# Designing a Minibinder Against a DUF3168 Domain: Edits Around an Exposed Tryptophan

The most distinctive feature of this site is a tryptophan lying open on a β-strand, a broad aromatic surface that a binder can cover. It belongs to a DUF3168 domain-containing protein from Candidatus Omnitrophota, a family whose name marks its function as unknown.

Target sequence: MTVRESILENVKTTLEAISIANGYHNDIASVQRWRQSGNSLVLIPCIVINAGPEEKEPVPNPFTTCKFTVYLDVWTRQAQDDPQPTDALLNSLLGDIEKSLMVDYTRGGFAKDTNIKSNVLFETLEGQPQAGIIIELEIFYQHKQNDPEISG

The tryptophan is the target's W75. Around it the strands present Y71, V120, F122 and I134, a largely hydrophobic patch. Charged and polar residues, among them R35, D73, E123 and E126, edge the site.

The binder is a 93-residue helical minibinder.

Starting design: DEEEEKEKRRKYVKRIAKKLLEIVRKNKKGSLTEEQREEFKEFLEELREEGIFDDSFIDAALKALSKPNKPLSSFDNHLIIALLEFIILAYEN

Its helix 4 supplies most of the contacts. F75, L83, F86 and L89 meet the hydrophobic patch, H78 hydrogen-bonds to the target's D73, and E85 forms a salt bridge with R35. A loop carrying I52, F53 and D54 reaches the target's 123–125 stretch.

Every structure and every verdict on binding below was computed; none was measured in a laboratory. Each design is compared with the baseline, the best design up to that point.

## G51K

The first edit changed a loop residue of the binder, G51, which only grazed the target's L125 and E126. This is the G51K variant, and its predicted binding was on par with that of the baseline, so the starting design was kept. The new K51 made the same marginal contacts. A lysine near E126 might be expected to help through opposite charge, but the model showed no firm engagement.

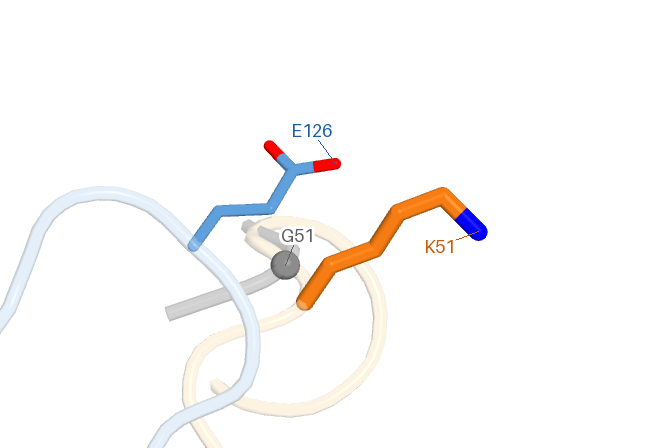
Close-up of G51K, with the old side chain in gray, the new one in orange and the target's E126 in blue. Dashes in these pictures mark polar contacts in a single prediction; the discussion ignores those that don't recur across predictions.

## A82N/A90G

Two helix 4 alanines were changed together. A82 sat against the target's I134, and A90 lightly touched Q130. Introducing A82N/A90G was predicted to lower the binder's affinity for the target, and the baseline stood. Neither new residue settled into a reliable position. A likely reason is that polar asparagine suits the surroundings of I134 less well than alanine, though the pair cannot show which edit did the harm.

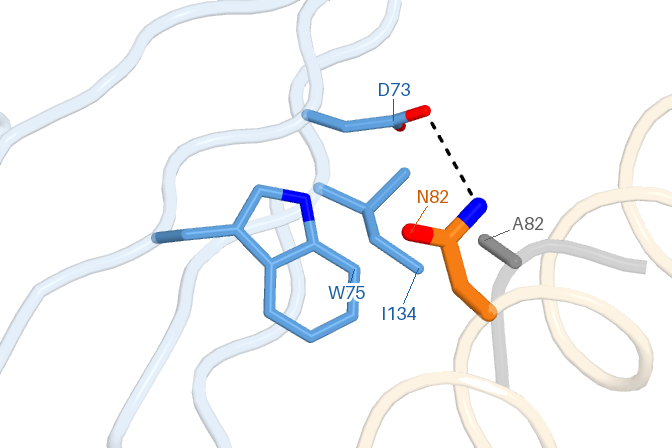
Close-up of A82N, with the target's D73, W75 and I134.

## F53I/L83F/E92A

This design changed F53, a loop residue resting on the target's T124; L83, a helix 4 residue against F122; and E92, near the C-terminus, which had only slight contact with G38. The modelled verdict was that it was probably indistinguishable from the baseline, which was retained. I53 still met T124, F83 touched F122 only lightly, and A92 had no lasting contact. The binder's L79 gained contact with V120, which may have offset the weaker contact at 83.

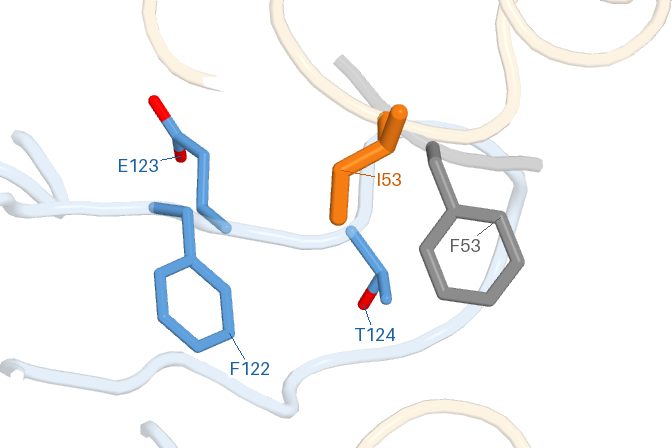
Close-up of F53I, with the target's F122, E123 and T124.

## F53V/F75V/L89F

Here F53, against T124, and F75, against Y71, V120 and E136, both became valine, while L89, against the target's W75, became phenylalanine. With all three edits, the complex was predicted to be less stable, and the baseline was unchanged. None of the new side chains found a dependable position. Two large aromatics had been trimmed, a plausible cost on a hydrophobic surface, but the combination hides what each edit contributed.

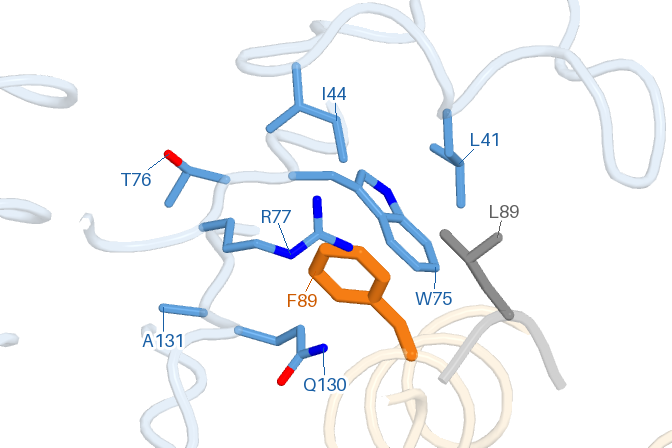
Close-up of L89F, with the target's L41, I44, W75, T76, R77, Q130 and A131.

## F75V

This design made a single edit in helix 4, at the F75 that covered the target's Y71, V120 and E136. The predicted interaction between the target and the F75V variant suffered, and the baseline was kept. V75 had no reliable placement. Because nothing else changed, the loss can be assigned to this position: valine is smaller and lacks an aromatic ring, so it probably covers less of the surface around Y71.

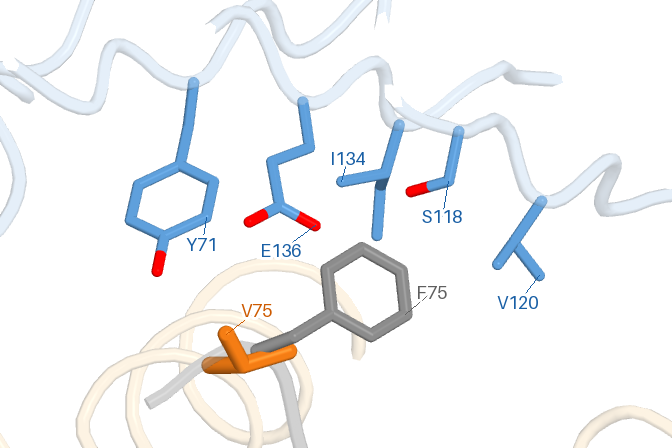
Close-up of F75V, with the target's Y71, S118, V120, I134 and E136.

## L89F

The next single edit was near the end of helix 4, where L89 lay against the target's W75. The L89F variant's predicted binding was stronger than that of the baseline, and F89 was carried forward. The new phenylalanine touched L41, I44, W75, R77 and Q130. Its larger aromatic side chain probably accounts for the wider contact, including that with the exposed tryptophan.

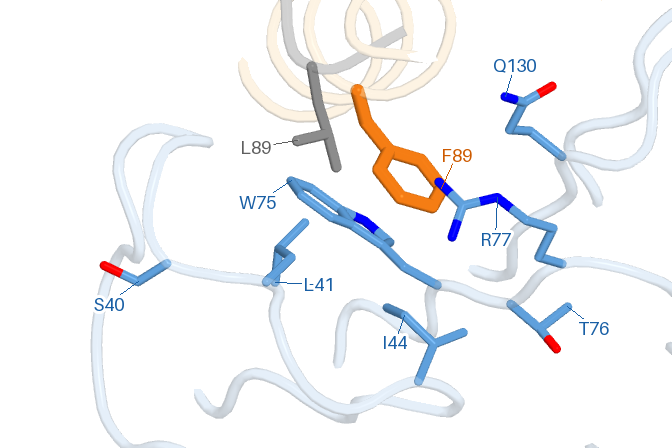
Close-up of L89F, with the target's S40, L41, I44, W75, T76, R77 and Q130.

## E85D/F89Y

Both edits were in helix 4. In the new baseline, E85 lay against the target's W75 and close to the like-charged D73, while F89 spanned L41, I44, W75, R77 and Q130. Introducing E85D/F89Y was predicted to lower affinity, so both original residues stayed. D85 made only slight contact with W75, and Y89 kept L41, W75 and Q130 but lost I44 and R77. The shorter acid and the added hydroxyl are both possible causes, and the pair does not separate them.

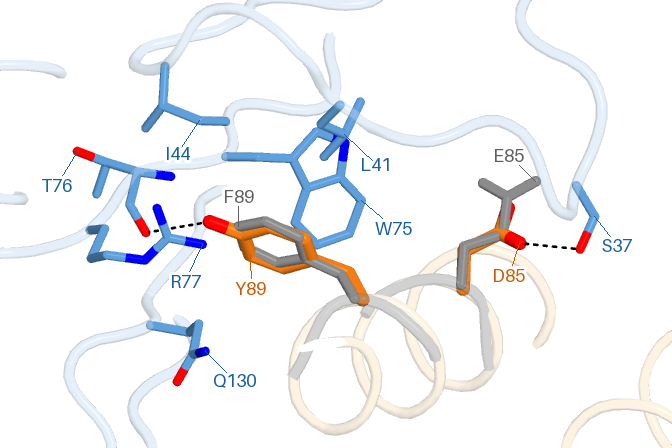
Close-up of F89Y and E85D, with the target's S37, L41, I44, W75, T76, R77 and Q130.

## F75W

The binder's F75 was edited again, this time to tryptophan. In the baseline it lay against the target's Y71 and E136 and made a backbone hydrogen bond to Y71. The F75W variant was judged probably tighter than the baseline, by prediction, and it became the new one. The binder's W75 reached Y71, S118, V120, I134, I135 and E136, while the neighboring L79 gained I134 and lost F122. The larger aromatic surface is the likely reason.

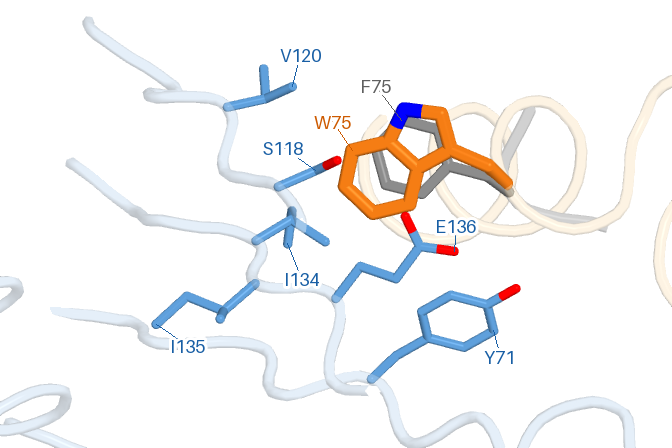
Close-up of F75W, with the target's Y71, S118, V120, I134, I135 and E136.

## I52M/H78L/A90K

Three binder positions changed. Loop residue I52 touched Q128 and shared a backbone-to-backbone hydrogen bond with L125. H78 touched N50 and Y71 and hydrogen-bonded to D73. A90 touched Q130 and made a backbone hydrogen bond to it. With these edits, the complex was predicted to be far less stable, and the baseline held. None of the three new residues was placed with confidence. Leucine cannot replace histidine's side-chain hydrogen bond to D73, which may explain part of the loss, but the edits were not tested apart.

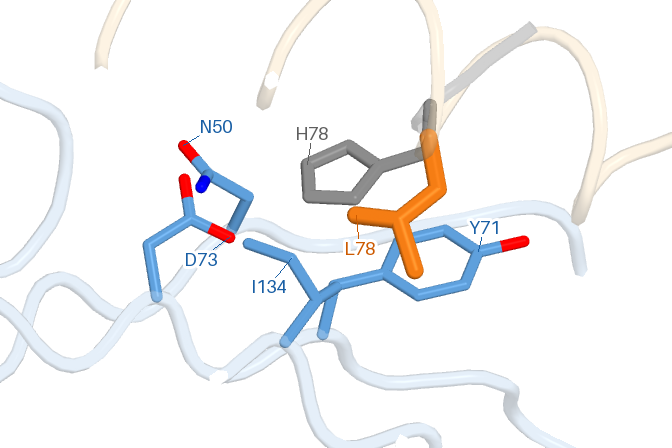
Close-up of H78L, with the target's N50, Y71 and D73, and I134 nearby.

## K14R/A90L

K14, in helix 1, had no lasting contact with the target, while A90 touched Q130 and made a backbone hydrogen bond to it. The predicted interaction benefited from K14R/A90L, and both edits were carried forward. R14 still made no lasting contact. L90 reached T124, Q128 and Q130 and kept the backbone hydrogen bond, and F89 gained one to Q130 as well. Leucine's greater bulk is the likelier contributor, though the two edits were never separated. Not every change looked favorable: the binder's R25 now sat near the target's R35, a pairing of like charges, and F53 lost T124.

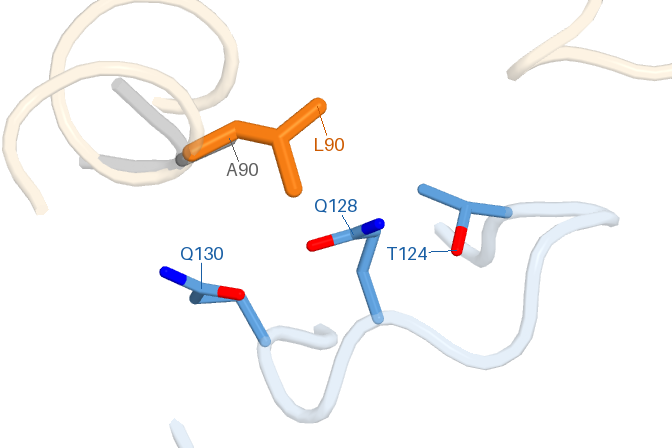
Close-up of A90L, with the target's T124, Q128 and Q130.

## N27A/G51K/S74P

N27, in a loop, had no lasting contact with the target, and G51 only brushed L125 and E126. S74, in helix 4, lay against P53 and hydrogen-bonded to Y71. The N27A/G51K/S74P variant's predicted binding was stronger than that of the baseline, and all three edits were kept. A27 remained out of contact and K51 stayed marginal. P74 still met P53 and made a backbone hydrogen bond to Y71, while the one from the binder's W75 to Y71 was lost. The contacts do not clearly explain the gain; proline's rigidity may have helped, but no single edit can be credited.

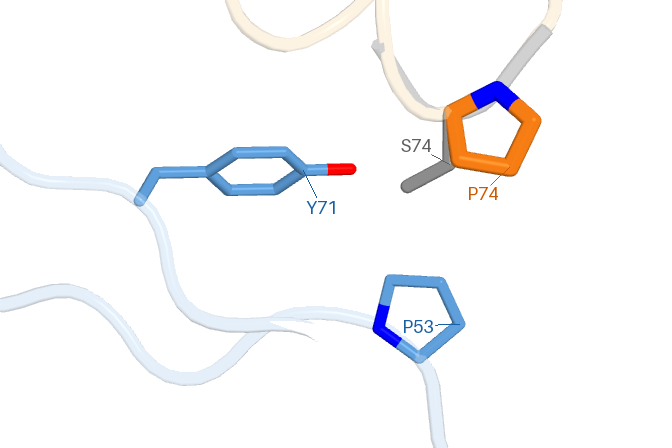
Close-up of S74P, with the target's P53 and Y71.

## W75A/H78I/I81E

All three binder residues were in helix 4. W75 covered the target's Y71, S118, I134, I135 and E136; H78 touched N50 and Y71 and hydrogen-bonded to D73; I81 only skimmed R35. Introducing W75A/H78I/I81E was predicted to lower affinity sharply, and the baseline was unchanged. A75 kept only a trace of contact with Y71, I78 kept Y71 alone, and E81 had no lasting contact. L79 also lost V120 and I134. Removing the large aromatic at 75 probably contributed, alongside the lost hydrogen bond at 78.

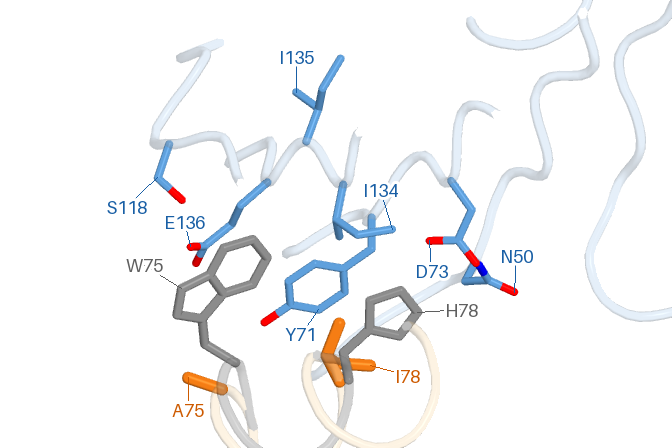
Close-up of W75A and H78I, with the target's N50, Y71, D73, S118, I134, I135 and E136.

## L79I/F86Y/E92L

L79 met V120 and I134. F86 touched the target's W75, F122, T124, Q130 and A131. E92 had slight contact with R77. This variant was predicted to be probably much looser than the baseline, which was retained. I79 kept only V120. Y86 held W75, T124 and A131 and gained a side-chain hydrogen bond to the backbone of A131, but lost F122 and Q130, while L92 made no lasting contact. The whole pose shifted, so the loss cannot be pinned on one edit; the new hydrogen bond evidently did not make up for it.

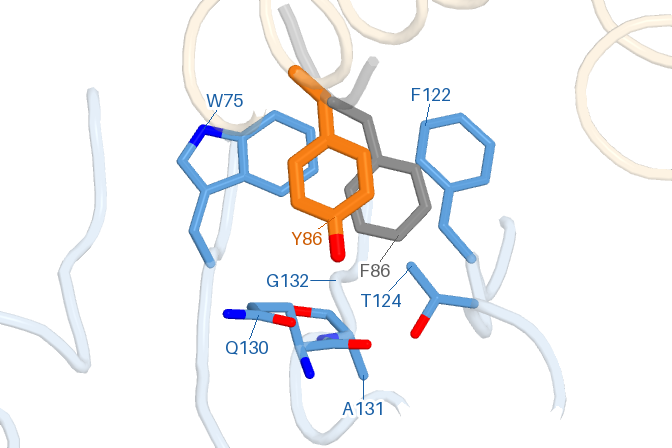
Close-up of F86Y, with the target's W75, F122, T124, Q130, A131 and G132.

## R10Q/F53I/L79K

R10, in helix 1, made no lasting contact. F53 lightly touched E123, T124 and L125, and L79 lay against V120 and I134. With these edits, the complex was predicted to be less stable, and none was adopted. Q10 stayed out of contact, I53 no longer touched T124, and K79 still reached both V120 and I134. The contact at 79 therefore survived, but a charged lysine beside two hydrophobic residues is a plausible source of the loss.

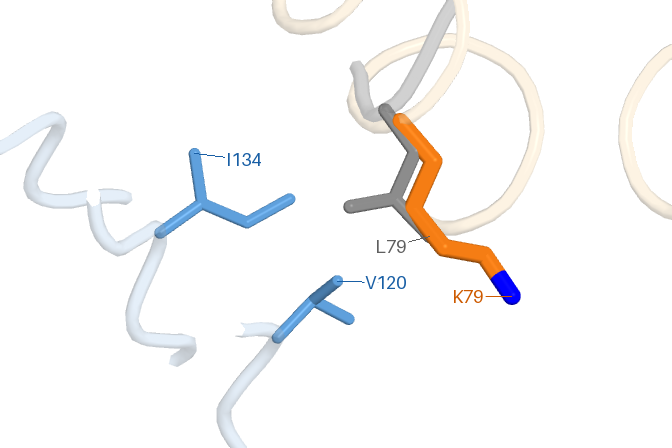
Close-up of L79K, with the target's V120 and I134.

## I52L/F86W/F89N

I52 touched T124 and shared its backbone hydrogen bond with L125. F86 covered W75, F122, T124, Q130 and A131. F89 spanned L41, I44, W75, T76, R77 and Q130, with a backbone hydrogen bond to Q130. The predicted interaction suffered badly in this variant, and the baseline stood. L52 kept its hydrogen bond but lost T124, W86 lost only T124, and N89 retained only L41. Replacing an aromatic with small, polar asparagine is a likely contributor, though the three edits were tested only together.

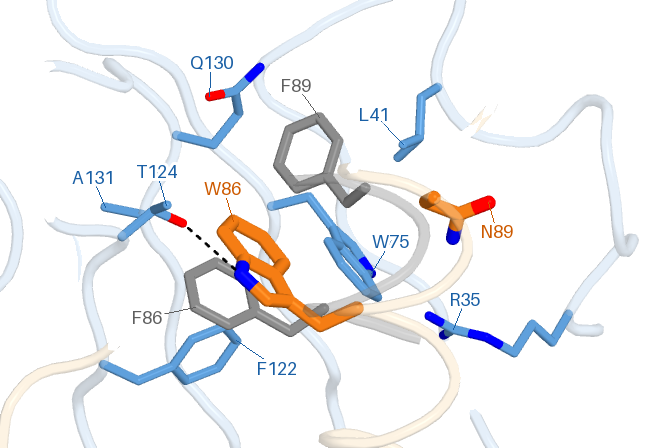
Close-up of F86W and F89N, with the target's R35, L41, W75, F122, T124, Q130 and A131.

## The final design

The best design overall was the N27A/G51K/S74P variant, which also carried L89F, F75W, K14R and A90L from earlier rounds. Its predicted binding was far stronger than that of the starting design.

Final design: DEEEEKEKRRKYVRRIAKKLLEIVRKAKKGSLTEEQREEFKEFLEELREEKIFDDSFIDAALKALSKPNKPLSPWDNHLIIALLEFIIFLYEN

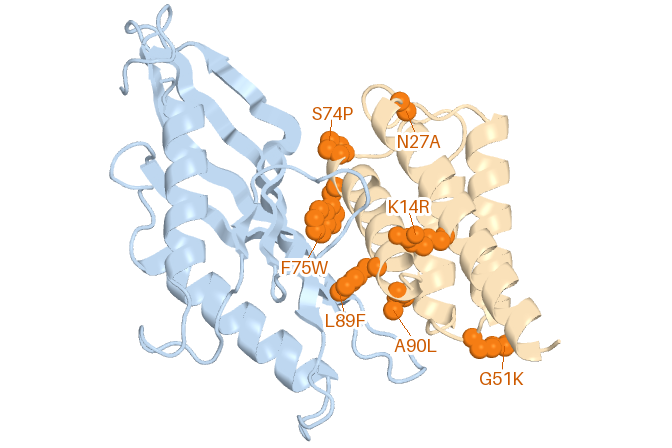
The whole final complex, with the target in pale blue, the binder in pale orange and the side chains that differ from the start shown as orange spheres.

## What this target wants from a binder

The predictions favor a helix that lays large hydrophobic side chains across the target's strands. Position 75 gives the clearest lesson: tryptophan ranked above phenylalanine, and phenylalanine above valine, each in a single-edit comparison. Alanine there also accompanied a large loss, though with other edits. This position wants a broad aromatic against Y71, I134 and their neighbors.

Position 89 favors phenylalanine, which beat leucine on its own and reached the target's exposed W75. Tyrosine and asparagine appeared there only in losing combinations, so polar groups look unwise without being proven harmful. At position 90, leucine accompanied a gain, while glycine and lysine accompanied losses; a medium-sized hydrophobic is the reasonable choice.

Phenylalanine at 86 is best kept, since both the tyrosine and tryptophan variants fell far behind, though always with other edits. The same caution applies to leucine at 79, alanine at 82 and isoleucine at 52. Histidine at 78 deserves keeping for its hydrogen bond to D73, which neither leucine nor isoleucine can make with its side chain. Glutamate at 85 can pair with R35, and its only replacement, aspartate, came in a losing pair.

The loop around 51 and 53 looks more tolerant: G51K alone changed little, and F53I was neutral in one combination but part of a loss in another. Proline at 74 is compatible with a strong predicted interface, but its own effect remains unknown. Above all, the predictions advise against shrinking the aromatic at 75, and they counsel caution about placing polar or charged side chains against the hydrophobic strands.